# Substitutions in a minibinder against the transcriptional repressor SdpR

The target is the transcriptional repressor SdpR from Eubacteriales.

Target sequence: MLLTKNLNYDIIHLDEYLNKVGDKLSIQQTLKAISDPSRREILDLLKSGAKTAGEIGQHFEATGATISHHLSVLKSAGLIIDEKKGKFIYYELNMTVFQEILSWITAFTGGDQNE

Starting binder sequence: DPPPSLQEIILNGAFIIYHLFEDEQIKRGRDPKKEKKMKAIYEYLKSSALKAKSQKELVKTFKVLRDASLYVLSQ

Modelled complex:
Amino acid sequence: MLLTKNLNYDIIHLDEYLNKVGDKLSIQQTLKAISDPSRREILDLLKSGAKTAGEIGQHFEATGATISHHLSVLKSAGLIIDEKKGKFIYYELNMTVFQEILSWITAFTGGDQNE
Amino acid sequence: DPPPSLQEIILNGAFIIYHLFEDEQIKRGRDPKKEKKMKAIYEYLKSSALKAKSQKELVKTFKVLRDASLYVLSQ
């Protein structure tokens, strides 16, 4: 009985597991959305609470159109949600999507299973 | 579209772990010892993924990412 697993087994099975993410558009879209440094900074800014696009844009030298594009990508990926309050749209983090990605990461068991 | 690489998954996963951890610290009160530990894990995951020279090194780093993910989700 093997009490340990070799690294080659894990390399092969992790590769197979990761290839399945291409079939799961929401995970792939989310991972691509957070790969951009500017979008990561926007997510960091939203840790302190909901903000308007104008408030977010104050932290960047980019144009308003560029900020709006980043917010659109983050919203399409489910990482942020928006709410209109009066004349302004406020954006906030969607932590449920963050939890979904971590759950997917933890589902890889590799060679640790003996069934 | 091609699936994300293992390096991308580790880098993005580390960012997500740290975000979820910080959200819990804001909600439940900050614990400086836990924050120092999680910041160190976050920096290790980033550095290890960026410096990895083999798939073998990336798989080892992914296992650390998975363990950190389990910890954060259990909070």

All structures and binding outcomes described here come from computational prediction, not from measurement.

## I9Y

Ile9, in helix 1 of the binder, rests against Leu18 and Trp104 of the target. In the prediction, I9Y seems highly unfavorable to binding when placed in the starting design, which remains the parent. The variant cannot be positioned reliably, so its contacts are unknown. Tyrosine may be too large or too polar for this hydrophobic site.

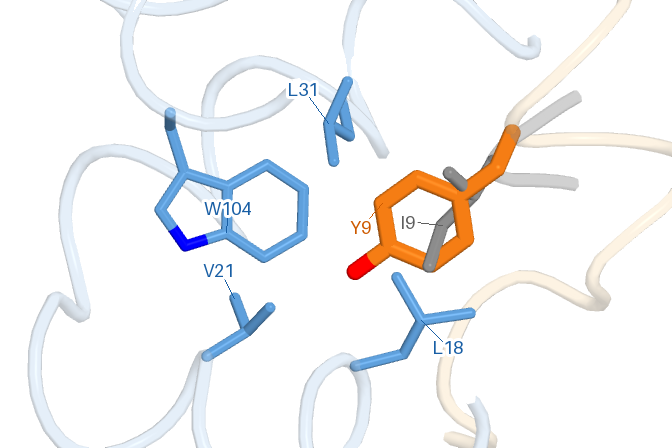
I9Y, with the old side chain in gray, the new one in orange, and target Leu18, Val21, Leu31 and Trp104 in blue. Here and below, any dashes link polar atoms that lie close in one sampled model; some don't hold up in repeat predictions, and the text doesn't count them.

## P3S+F62N

The binder's loop residue Pro3 only grazes target Leu18, Asn19 and Gln28, whereas Phe62 in helix 3 packs against target Leu14, Ile105 and Phe108. According to the prediction, P3S+F62N makes the binder far worse at holding the target, and the pair is dropped. No dependable complex emerges. Losing an aromatic ring from a hydrophobic cluster is the likelier cause, although the substitutions are not tested separately.

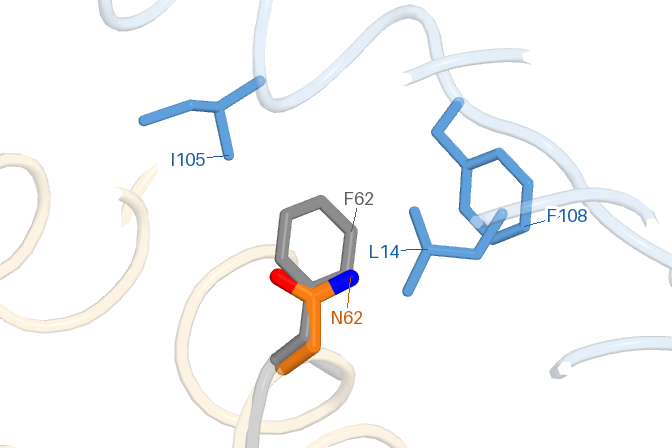
F62N, with the variant laid onto the parent's pose, beside target Leu14, Ile105 and Phe108.

## K63E

Lys63, in binder helix 3, forms a salt bridge with target Asp10. K63E appears detrimental to predicted binding and is not kept. Glu63 lies against target Leu7 with no salt bridge, while binder Val59 gains contact with target Asn8. A negative charge is probably unwelcome so near the target's aspartate.

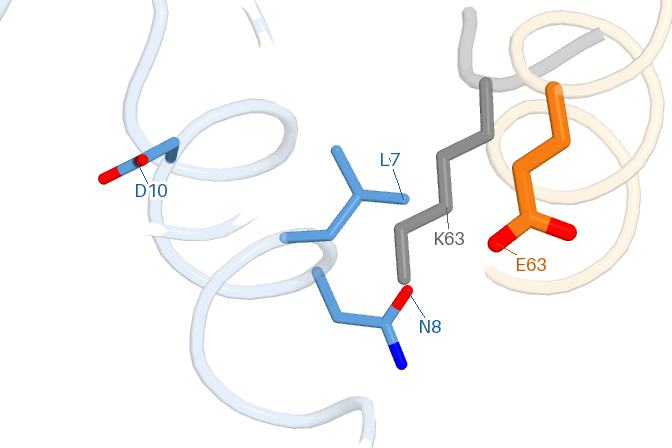
K63E beside target Leu7, Asn8 and Asp10.

## L65I

Leu65, also in binder helix 3, contacts target Ile105. Of the parent and the L65I variant, the better predicted binder is by far the parent, which is retained. The variant has no trustworthy placement, so contacts cannot explain the result. Isoleucine is equally large but branches nearer the backbone, which may disturb the helix or its packing.

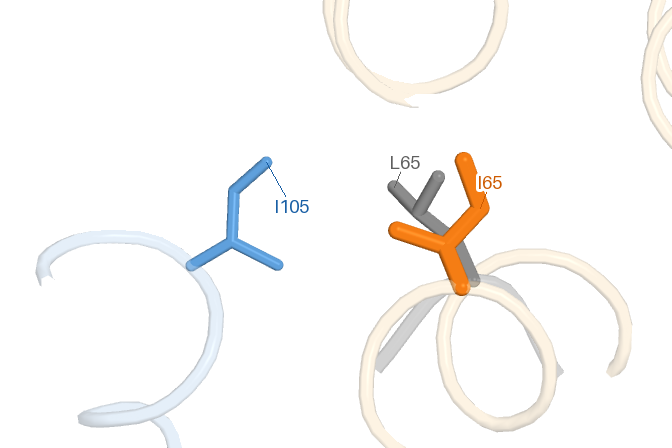
L65I beside target Ile105.

## D23V

Asp23, in binder helix 1, sits against target Met95. Carrying D23V, the binder forms a stronger predicted interaction with the target, and this variant becomes the parent. Val23 touches target Lys47 as well as Met95. Binder Ile26 also reaches Lys47 and binder Asp1 meets target Lys32, although binder Asn12 loses its hydrogen bond to target Ser35. Valine plausibly suits methionine and the hydrocarbon stem of lysine better than a carboxylate does.

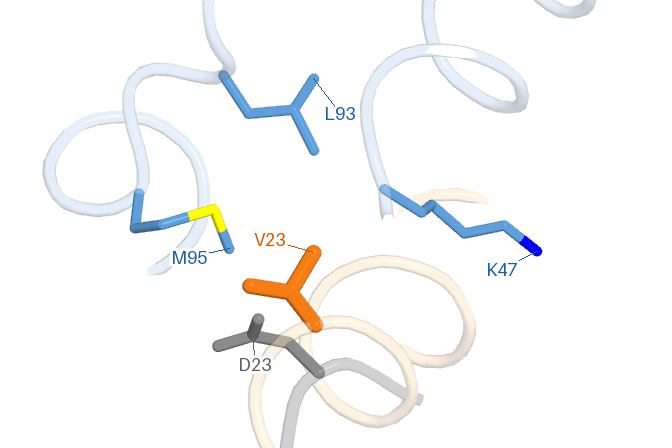
D23V beside target Lys47, Leu93 and Met95.

## L73N

Leu73, near the end of binder helix 3, touches target Gln99 and Leu102. Against the target, the L73N form is predicted to perform on a par with the parent, and it is not adopted. Asn73 stays against Leu102 and forms a hydrogen bond with Gln99, while binder Ile16 loses contact with Leu102. Polar bonding may offset the reduced hydrophobic packing.

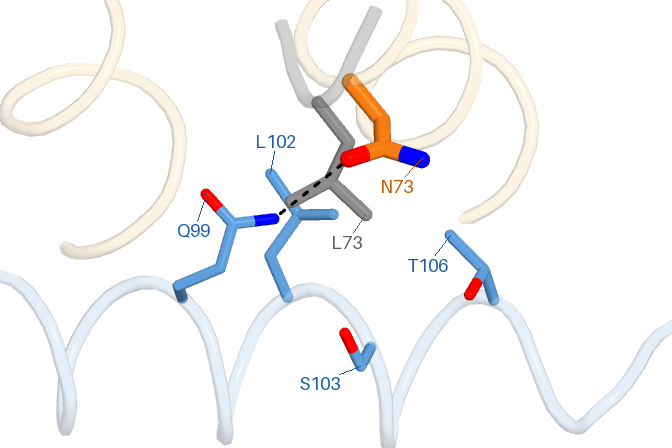
L73N beside target Gln99, Leu102, Ser103 and Thr106.

## I26Q

Ile26, in binder helix 1, leans on target Lys47. Placed in the parent, I26Q seems unfavorable to modelled binding, so isoleucine stays. Gln26 only brushes target Lys47 and Ser48, and binder Glu22 also parts from Lys47. This suggests that the lysine's stem is better served by a nonpolar partner at position 26.

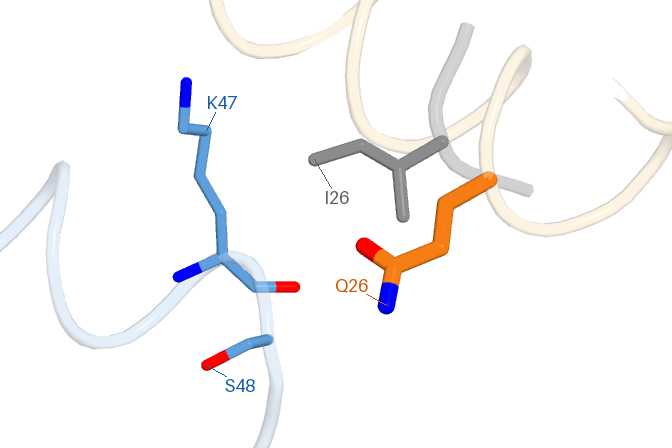
I26Q beside target Lys47 and Ser48.

## P4V+L6A

In the parent, loop residue Pro4 contacts target Gln28 and Leu31, and Leu6 in helix 1 contacts target Ile11. According to the prediction, P4V+L6A makes the binder no better or worse at holding the target, leaving the parent in place. Val4 keeps only Gln28, and Ala6 scarcely reaches target Leu18. New packing elsewhere may compensate, as binder Ile9, Gln55 and Lys56 meet target Leu18, Ile11 and Leu7, respectively.

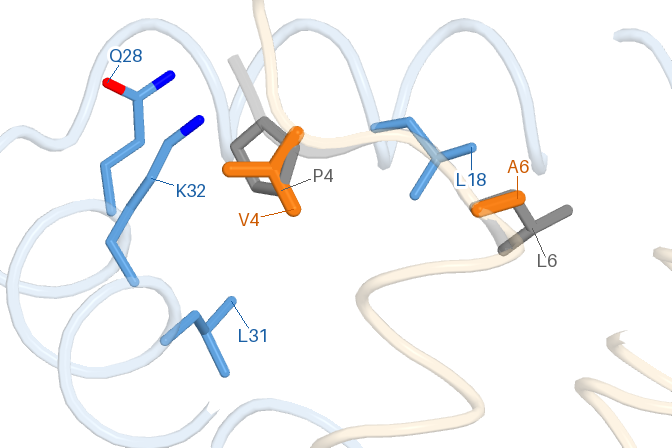
P4V+L6A, with the parent laid onto the new pose, beside target Leu18, Gln28, Leu31 and Lys32.

## L20Y

Leu20, in binder helix 1, lies against target Met95, Gln99 and Leu102. L20Y appears beneficial to predicted binding and joins D23V in the parent. Tyr20 preserves those contacts and adds target Phe98, and binder Asn12 regains its hydrogen bond to target Ser35. The larger aromatic side chain probably covers this mostly hydrophobic helical surface more fully, outweighing some packing lost elsewhere.

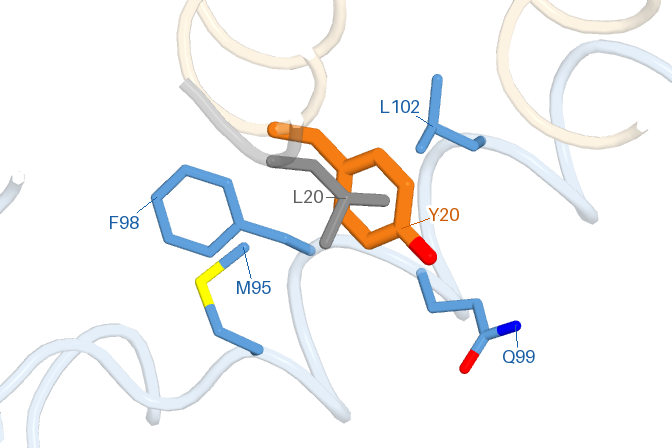
L20Y beside target Met95, Phe98, Gln99 and Leu102.

## Q55E+K63L

In binder helix 3, Gln55 makes marginal contact with target Ile12, and Lys63 now rests on target Leu7. Of the parent and the Q55E+K63L variant, neither is the better predicted binder, so the parent stands. Glu55 packs against target Ile11 but approaches the like charge of target Asp15, while Leu63 meets target Phe108. Added packing and repulsion might cancel, or both might be minor.

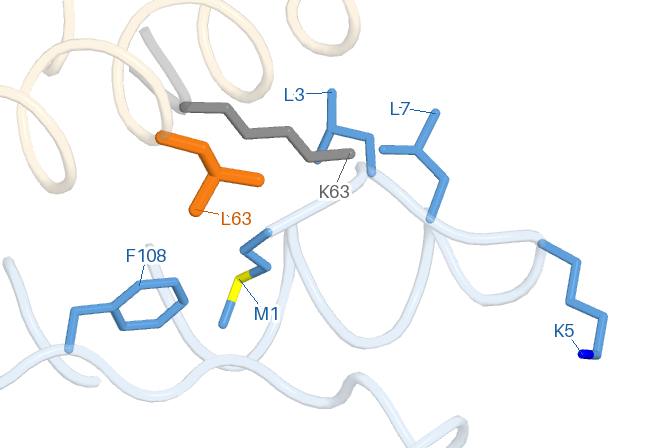
K63L in the double variant, beside target Met1, Leu3, Lys5, Leu7 and Phe108.

## K63L

Here binder Lys63, which touches target Leu7, is replaced alone. Carrying K63L, the binder forms a computed interaction that roughly matches the parent's, and lysine is retained. Leu63 contacts target Thr4 and Phe108. The similar result with and without Q55E implies that Glu55 matters little. Position 63 seems not to need a positive charge in this parent, so the earlier cost of glutamate may reflect its negative charge.

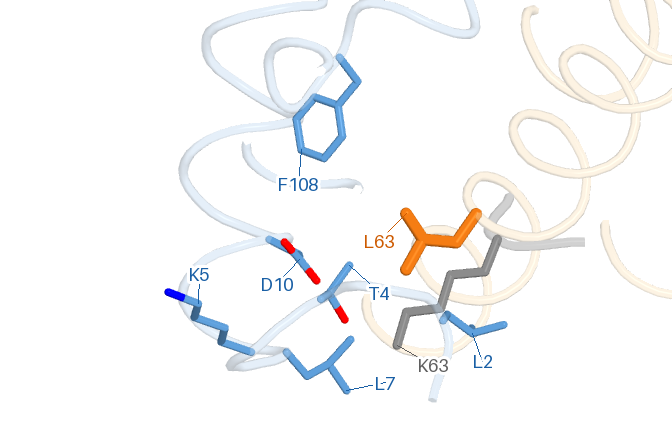
K63L beside target residues including Thr4, Leu7, Asp10 and Phe108.

## V59P

Val59, in binder helix 3, packs against target Ile11. The V59P form is predicted to perform about as well as the parent and is not carried forward. Pro59 touches target Thr4, and nearby contacts shift: binder Leu6 gains target Leu7 while binder Phe62 loses Ile11. Proline usually strains a helix, and the contacts do not clearly explain its tolerance here.

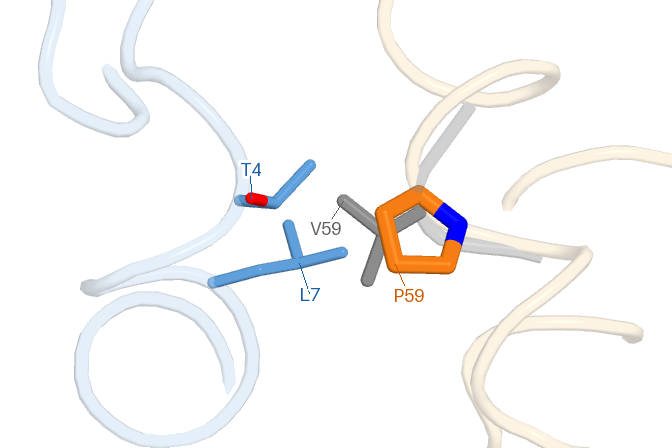
V59P, with the parent laid onto the new pose, beside target Thr4 and Leu7.

## L70I

Leu70, in binder helix 3, contacts target Thr106. It seems that L70I is inconsequential for predicted binding, and the parent is unchanged. Ile70 touches the same threonine, and a salt bridge appears between binder Glu8 and target Lys32 without evident benefit. This site is probably less sensitive to shape than binder position 65, where the same exchange is very costly.

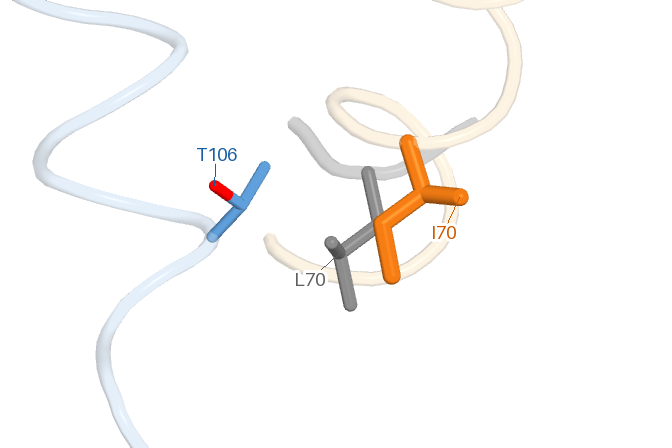
L70I beside target Thr106.

## N12A

Asn12, in binder helix 1, packs against target Ile34 and forms hydrogen bonds with target Ser35 and the backbone of target Leu31. According to the prediction, N12A leaves the binder no better or worse at holding the target, and it is set aside. Ala12 rests on Leu31 and Ile34, while binder Lys63 gains a salt bridge to target Asp112. The lost hydrogen bonds may contribute little overall, since such bonds replace ones made with water.

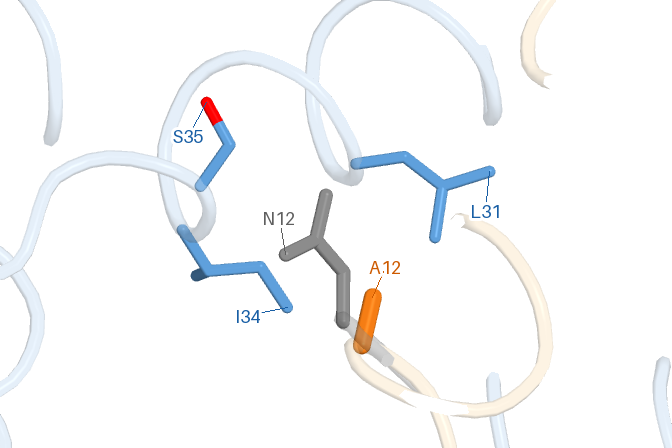
N12A beside target Leu31, Ile34 and Ser35.

## P4L+H19T

The binder's loop residue Pro4 now touches target Leu18, while His19 in helix 1 contacts target Asp44 and Lys47, with a hydrogen bond to the aspartate. P4L+H19T appears beneficial to computed binding, and the variant becomes the parent. Leu4 lies across target Gln28, Leu31 and Lys32. Thr19 gives up Asp44, keeps Lys47 and gains target Phe98. The backbone of binder Pro2 also bonds to Gln28, and binder Ile9 reaches Leu31. Improved packing at either site could be responsible, as neither substitution is tested alone.

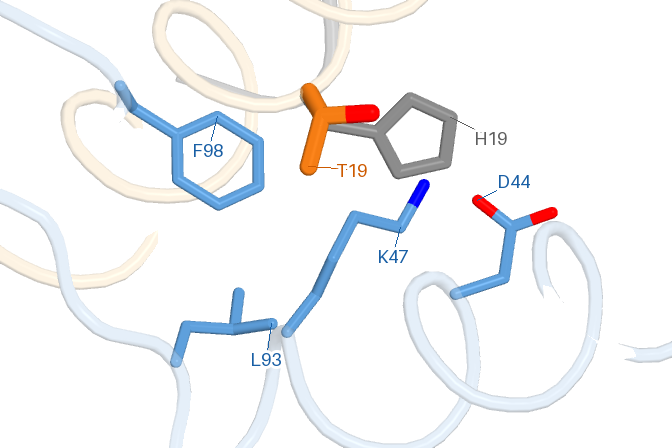
H19T beside target Asp44, Lys47, Leu93 and Phe98.

## N12I+L70Y

In binder helix 1, Asn12 touches target Leu31 and Ile34 and bonds to target Ser35 and the Leu31 backbone; in helix 3, Leu70 touches target Thr106. Of the parent and the N12I+L70Y variant, neither is predicted to bind better, so the parent is kept. Ile12 packs against Leu31, Ile34 and Ser35 without hydrogen bonds, and Tyr70 only skims Thr106. Together with N12A and L70I, this suggests that both positions are permissive, although opposing effects cannot be excluded.

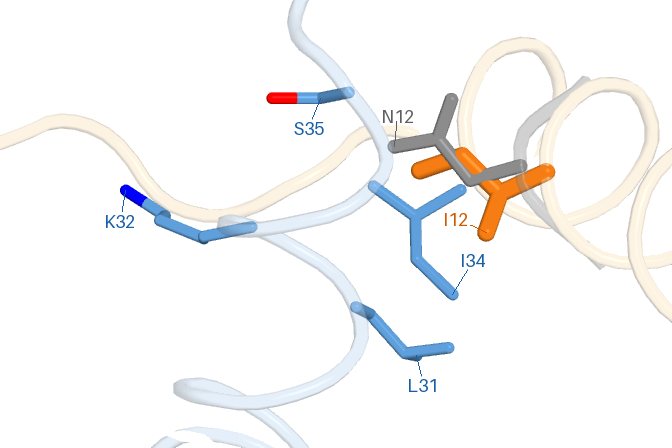
N12I beside target Leu31, Lys32, Ile34 and Ser35.

## P4L+H19T+L20Y+D23V

The best design overall carries P4L+H19T+L20Y+D23V. Its interface is modelled with confidence, and it is predicted to bind far better than the starting design.

Final binder sequence: DPPLSLQEIILNGAFIIYTYFEVEQIKRGRDPKKEKKMKAIYEYLKSSALKAKSQKELVKTFKVLRDASLYVLSQ

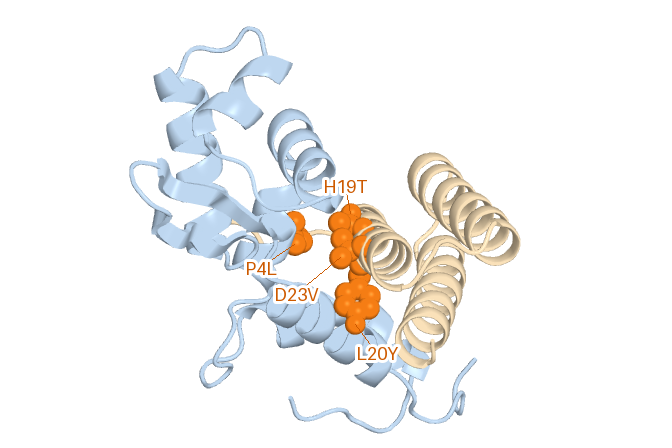
The whole final complex, with the target in pale blue, the binder in pale orange and the side chains that differ from the start as orange spheres.

## What the predictions favor against SdpR

The predictions favor a largely hydrophobic face formed by binder helices 1 and 3. Its most sensitive positions appear to be Ile9, against target Leu18 and Trp104; Leu65, against target Ile105; and probably Phe62, against target Leu14 and Phe108. Binder Phe15, Ile16 and Ile17 also pack into the interface, but their importance is untested.

Along helix 1, the predictions prefer tyrosine at position 20, beside target Phe98, and branched nonpolar side chains at 23 and 26, beside target Lys47. Leucine at 4 and threonine at 19 are favored as a pair. Binder positions 12, 59, 70 and 73 tolerate the replacements tried, as do 6 and 55 within double variants, and position 63 accepts lysine or leucine.

The changes to avoid are a bulky polar ring at 9, branching near the backbone at 65, glutamine at 26, an acidic residue at 23 or 63, and probably a small polar residue at 62. Overall, predicted binding to this target seems to depend more on well-fitted nonpolar packing than on any single hydrogen bond examined.